# Designing a minibinder against a plasminogen kringle domain

The target was a kringle domain of plasminogen from Notamacropus eugenii.

Target sequence: DCKSGNGRNYRGTLSKTKSGITCQKWSDLSPHVPNYAPSKYPDAGLEKNYCRNPDDDVKGPWCYTTNPDIRYEYCDVPEC

Starting binder: SLELEELLEKMIEALKAGDYKALGKNVAAAIAIVKSKEDAELAYEVLKDQLEEFEAEGEEDAADIADNIVEHYKEKIEEFEEEEN

Predicted structure:
């Protein structure tokens, strides 16, 4: 359950942000309507509410948060 | 219903303004009140029309987000059709 590089290929099960907020499911539209949804990016591993890096972000895996005031945050996925 | 029509107007306003906090709030409310195929069809048609306007205007970010909402209601319509049979 660790990442290599920026974690674009990370497929682990961490589902909380670095501040401890539970991730929103990628398939949900609330509280945040996603840009990256499983139906549009079926190969990005956008399963359940797992931290993922579908946009090749240099800061690593992230998720939309379940806090309506915070659209997304990065996850603290350890490096291999 | 009139309540759903008002929510759809607010969604469109939020999409045009790039106000994603307002959008998420209105989407959550609409999800809670869409209970029928007719409601899902209304939401689909209104948002599909707006999506096409965004695409024609070159508003790619707004179009991408609107498309995800449109796909949600397209799926809901299919779910309601299965329940009818």
């Amino acid at each position: 359950d660790c990442k290599s590089g920026n974690g674009r290929n990370y497929r682990g099960t961490l589902s909380k942000t670095k501040s401890g907020i539970t991730c929103q499911k990628w398939s949900d539209l609330s509280p945040h309507v996603p840009n990256y949804a499983p139906s549009k990016y079926p190969d990005a591993g956008l399963e359940k509410n797992y931290c993922r890096n579908p946009d090749d972000d240099v800061k690593g895996p992230w998720c939309y948060t379940t806090n309506p005031d915070i659209r997304y945050e990065y996850c603290d996925v350890p490096e291999c | 219903s009139l309540e759903l029509e008002e929510l759809l107007e607010k969604m469109i306003e939020a999409l045009k303004a790039g106000d994603y906090k307002a959008l998420g709030k209105n989407v959550a409310a609409a999800i809670a009140i869409v209970k029928s195929k007719e409601d899902a069809e209304l939401a689909y048609e209104v948002l599909k029309d707006q999506l096409e306007e965004f695409e024609a205007e070159g508003e790619e970010d707004a179009a991408d987000i609107a498309d995800n909402i449109v796909e949600h209601y397209k799926e809901k319509i299919e779910e309601f059709e299965e329940e009818e049979n």

All structures and binding changes were computed, not measured in the lab.

## Step 1

In the binder, p.Gly24Ile/p.Val27Leu/p.Ala28Ser/p.Asn68Leu weakened predicted binding. These substitutions added bulk to helix 2 and replaced an amide with a hydrocarbon on helix 4. Neither the variant nor the starting design could be placed reliably on the target, so no contacts explained the loss. The starting design remained the reference, the best design so far.

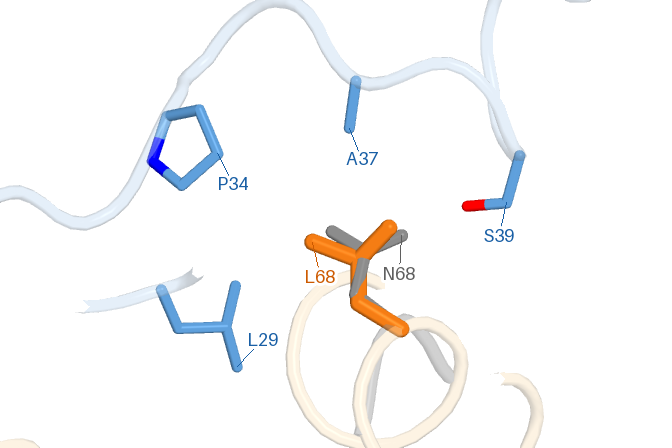
Binder p.Asn68Leu near target Leu29, Pro34, Ala37 and Ser39, with the old binder laid onto the new pose, the old side chain gray, the new one orange and target residues blue. The close-ups each come from a single predicted structure, whose polar contacts are dashed; the text goes by what most predictions agree on, which may be fewer bonds.

## Step 2

Relative to the reference, p.Lys21Asp/p.Ile31Glu weakened the modelled association with the target. Helix 2 became more acidic and gave up a hydrophobic side chain, but without a dependable binding mode, neither change could be blamed. The pair was dropped.

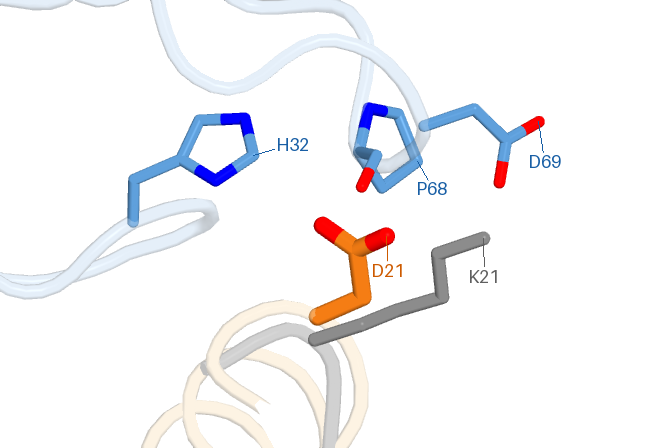
Binder p.Lys21Asp with target His32, Pro68 and Asp69.

## Step 3

With p.Glu45Asp/p.Asp67Ser/p.Asn68Phe, predicted binding held about level. An acid on helix 3 was shortened, while helix 4 lost a charge and gained an aromatic ring. The binder's placement stayed uncertain, and the reference stood.

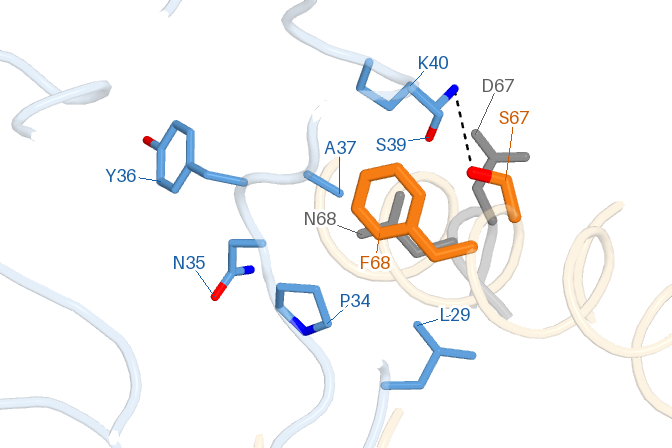
Binder p.Asp67Ser/p.Asn68Phe with target residues including Leu29, Pro34, Asn35 and Lys40.

## Step 4

The combination p.Lys21Ala/p.Val27Gln/p.Ala28Asp weakened computed binding. It removed a positive charge from helix 2 and put polar groups at two small nonpolar positions. No reliable interface emerged to account for the decline, and nothing was kept.

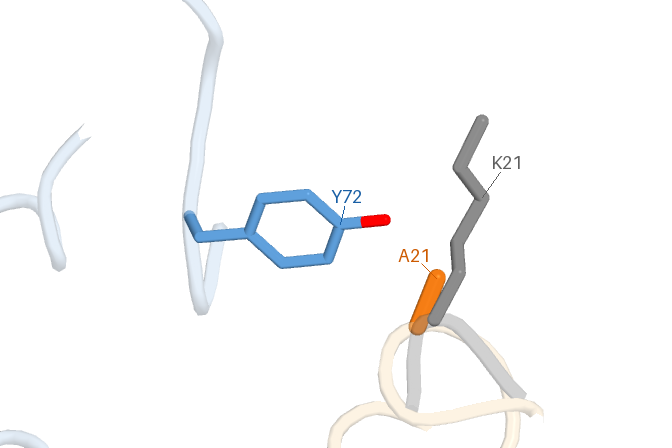
Binder p.Lys21Ala with target Tyr72, the old binder laid onto the new pose.

## Step 5

Compared with the reference, p.Ala28Lys/p.Ile33Val/p.Asp64Gln did not appreciably alter the predicted association. This variant did, however, adopt a defined pose. Binder Lys28 rested against target Ser30, while binder Gln64 lay against target Asn35 and hydrogen-bonded to its backbone and to target Tyr41. Binder Val33 made no persistent contact. Plausible contacts were not enough to bring a gain, and the starting design remained the reference.

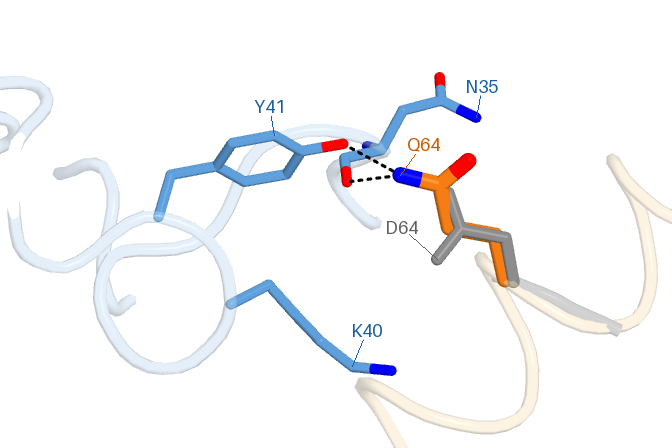
Binder p.Asp64Gln with target Asn35, Lys40 and Tyr41.

## Step 6

For p.Val27Met/p.Ala28His/p.His72Ile, the prediction was that binding worsened. Two side chains on helix 2 grew, and an imidazole on helix 4 became aliphatic. The complex was too uncertain to suggest a cause, and the variant was set aside.

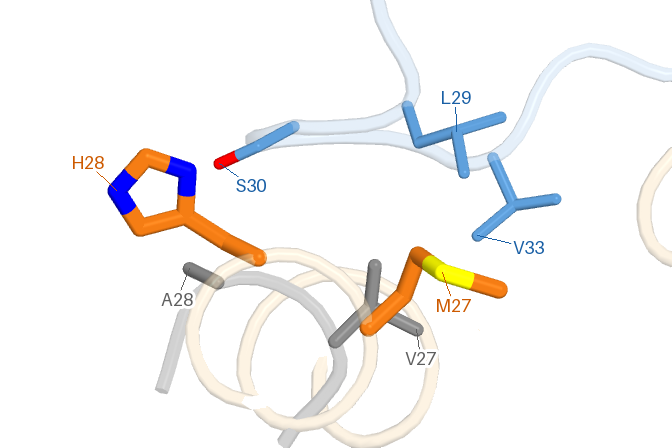
Binder p.Val27Met/p.Ala28His with target Leu29, Ser30 and Val33.

## Step 7

The set p.Glu52Asp/p.Asp67Ser/p.His72Tyr had essentially no effect on predicted binding. Shortening one acid, removing another and introducing a phenol still left the binder without a settled orientation. The reference was unchanged.

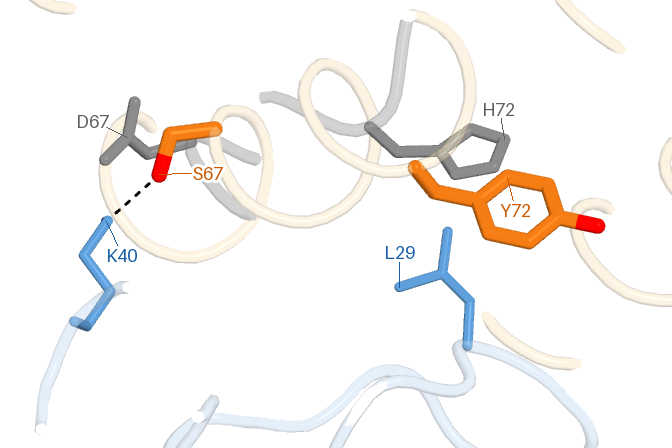
Binder p.Asp67Ser/p.His72Tyr with target Leu29 and Lys40.

## Step 8

Relative to the reference, p.Lys21Tyr/p.Leu23Ile/p.Asp64Tyr weakened the computed association. Tyrosine often serves interfaces well, offering both a broad ring and a hydroxyl, but here no trustworthy pose appeared. The loss went unexplained, and the substitutions were discarded.

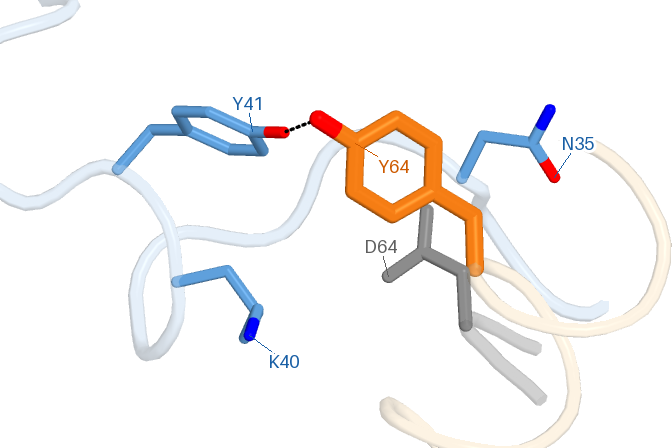
Binder p.Asp64Tyr with target Asn35, Lys40 and Tyr41.

## Step 9

After p.Glu5Lys/p.Ser36Thr/p.Lys76Arg, modelled binding held roughly steady. A charge reversal on helix 1, with conservative changes in a loop and on helix 4, left the docking unresolved. None was carried forward.

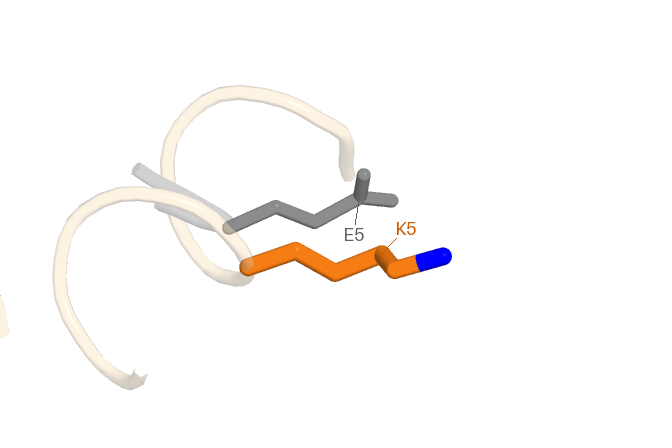
Binder p.Glu5Lys, with no target residue close enough to be drawn.

## Step 10

The substitutions p.Ile33Val/p.Asp64Asn/p.Ala66Leu/p.Tyr73Phe made little difference to predicted binding. They trimmed a side chain on helix 2 and made helix 4 less acidic and more hydrophobic. Contacts could not be assigned with confidence, and the starting design stayed the reference.

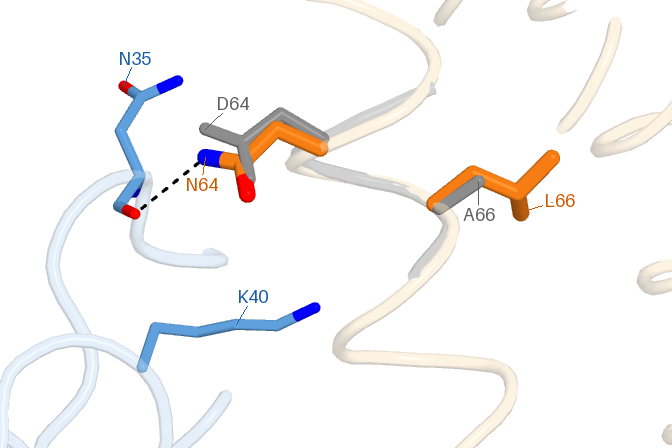
Binder p.Asp64Asn/p.Ala66Leu with target Asn35 and Lys40.

## Step 11

Against the reference, p.Gly24Asn/p.Asp39Gly/p.Asp64Gln slightly strengthened the predicted association. The previously unplaced binder now sat on a loop of the target. On helix 2, binder Asn24 hydrogen-bonded to the backbone of target Pro31 and Val33 and to target His32, while nestling against Pro31 and His32. On helix 4, binder Gln64 lay against target Asn35 and Tyr41, hydrogen-bonding to Tyr41 and the Asn35 backbone. Binder Gly39, on helix 3, had no lasting contact.

Amides can both donate and accept hydrogen bonds, which probably suited the loop's exposed peptide groups. Gln64 had made similar contacts in step 5 without a gain, hinting at a role for Asn24, although no variant isolated it. This design became the reference.

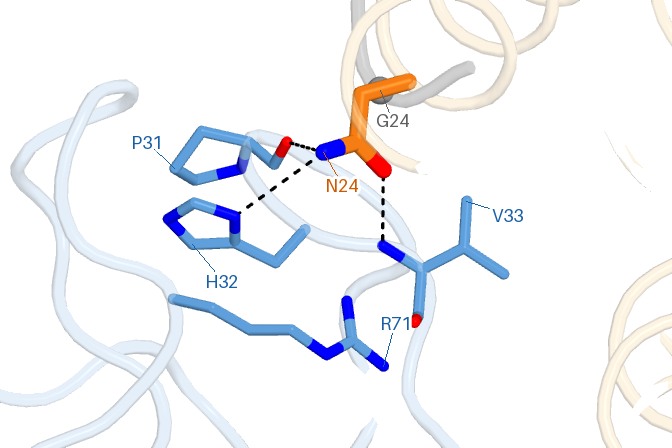
Binder p.Gly24Asn with target Pro31, His32, Val33 and Arg71.

## Step 12

With p.Ile31Tyr/p.Gln64Lys/p.Glu71Thr, predicted binding worsened. In the reference, binder Ile31 leaned on target Leu29, binder Gln64 bridged target Asn35 and Tyr41, and binder Glu71 grazed target Ser39. The variant no longer docked reliably. A lysine side chain cannot accept hydrogen bonds as glutamine can, and tyrosine may have fitted poorly beside Leu29, but these possibilities could not be separated. The step 11 design was retained.

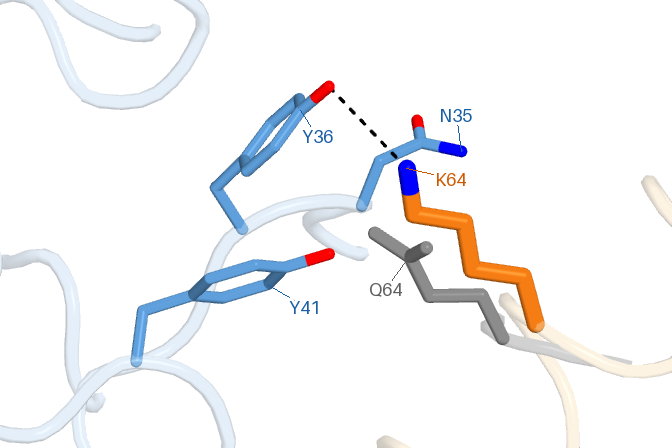
Binder p.Gln64Lys with target Asn35, Tyr36 and Tyr41.

## Step 13

The helix 4 substitutions p.Asp67Gly/p.Asn68Val/p.Glu71Asp greatly improved predicted binding. Binder Asp67 had formed a salt bridge with target Lys40, which Gly67 only brushed. That pairing passed one helical turn along to binder Asp71, which also pressed against target Ser39 and hydrogen-bonded to it, where the longer glutamate had hardly made contact. Binder Val68 exchanged the asparagine's hydrogen bonds to the backbone of target Pro34 and Asn35 for nonpolar contact with target Pro34 and Ala37. Elsewhere, binder Tyr20 lost its hydrogen bond to target Asn35.

A compact hydrophobic contact beside a better-placed carboxylate plausibly outweighed the lost hydrogen bonds, though the credit belonged to the set. All three entered the new reference.

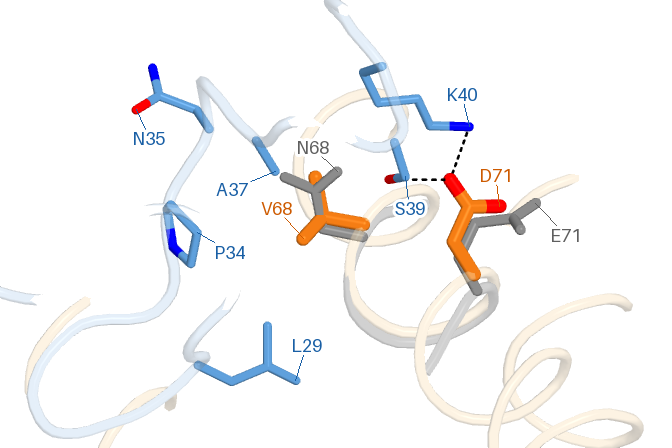
Binder p.Asn68Val/p.Glu71Asp with target residues including Pro34, Ala37, Ser39 and Lys40.

## Step 14

Relative to the reference, p.Leu2Met/p.Ala32Lys slightly strengthened the modelled association. Neither position, on helices 1 and 2 respectively, engaged the target consistently before or after, so the contacts did not explain the gain. Both substitutions were kept.

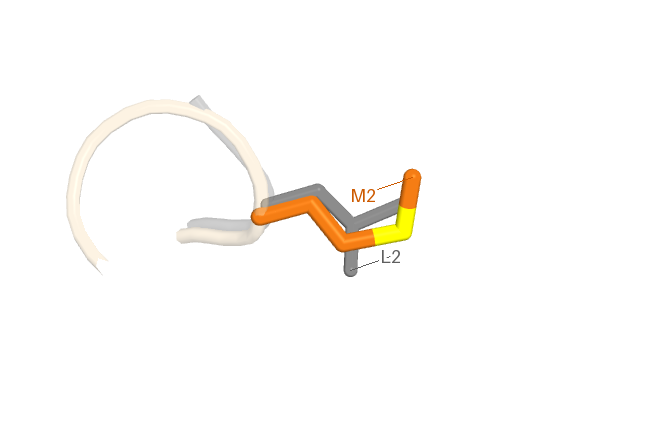
Binder p.Leu2Met, with no target residue near enough to be shown.

## Step 15

For p.Glu9Lys/p.Met11Thr/p.Glu52Asp/p.Asp61Glu, the prediction was that binding improved. Binder positions 9 and 11 on helix 1 and 52 on helix 3 had no stable target contact in either design. On helix 4, the longer binder Glu61 just reached target Asn35, while elsewhere binder Val27 lost its contact with target Leu29. These small shifts offered no clear explanation. All four substitutions were carried forward.

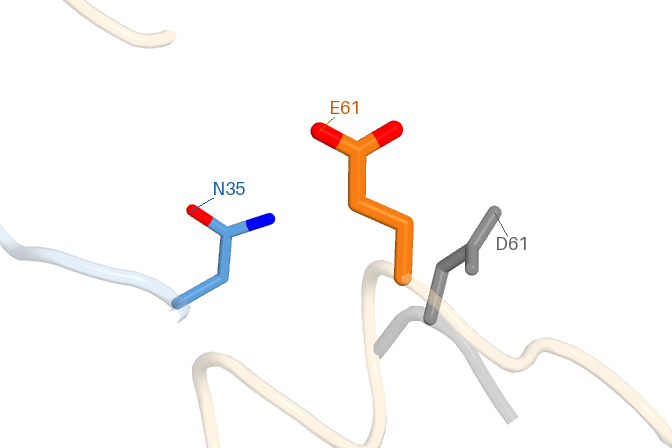
Binder p.Asp61Glu with target Asn35.

## Step 16

On helix 4, p.Ile65Thr/p.Gly67Tyr/p.Asp71Leu greatly weakened predicted binding. Binder Ile65 had sat against target Val33 and Asn35, whereas the smaller, polar threonine only skimmed that stretch. Binder Leu71 still touched target Ser39 but lost both the hydrogen bond to it and the salt bridge to target Lys40. Binder Tyr67 lay against that lysine, which the glycine had merely grazed, but offered no countercharge. Elsewhere, binder Asn24 gained a hydrogen bond to target His32 but lost packing against target Pro31, and binder Val68 lost packing against target Asn35.

Looser packing and an unpaired Lys40 were likely causes, though neither was tested alone. The reference stood.

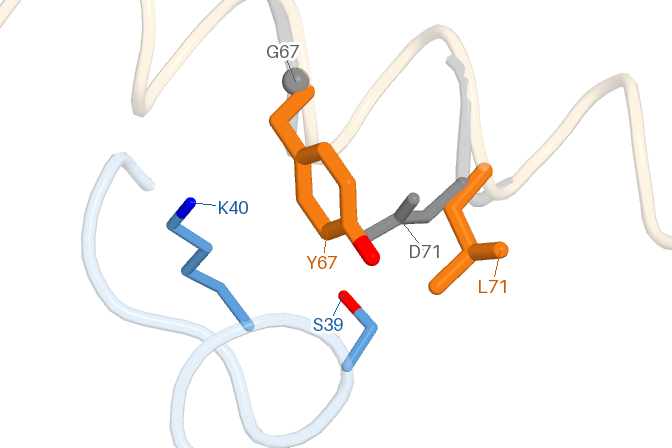
Binder p.Gly67Tyr/p.Asp71Leu with target Ser39 and Lys40.

## The final design and what the target favors

The best design came from step 15 and combined the substitutions of steps 11, 13, 14 and 15. It had a confidently modelled interface and was predicted to bind far better than the start.

Final binder: SMELEELLKKTIEALKAGDYKALNKNVAAAIKIVKSKEGAELAYEVLKDQLDEFEAEGEEEAAQIAGVIVDHYKEKIEEFEEEEN

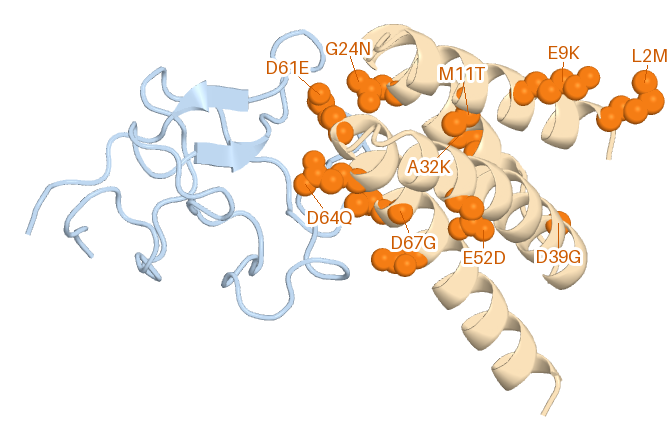
The final complex, with the target pale blue, the binder pale orange and side chains that differ from the start as orange spheres.

The predictions favored laying binder helices 2 and 4 against the target's loop residues from Leu29 to Tyr41. Much of the packing called for aliphatic side chains: binder Leu23, Val27, Ile65 and Ile69 around target Val33, and a compact binder Val68 against target Leu29, Pro34, Asn35 and Ala37. Binder Ile31 and His72 also covered target Leu29, and binder Tyr20 met target Arg71. Tyr20 and Ile69 were never varied, so their roles rested on the modelled structure alone.

Around that patch, the predictions favored amides at binder positions 24 and 64: asparagine for the backbone of target Pro31 and Val33, and glutamine for target Asn35 and Tyr41. They also favored a short acid at binder position 71 for target Ser39 and Lys40, accompanied by glycine at binder position 67.

Because substitutions came in groups, the cautions apply to combinations. The predictions disfavored removing the acid at binder position 71, whether alongside a bulky ring at 31 and a positive charge at 64, or alongside a small polar residue at 65 and an aromatic one at 67.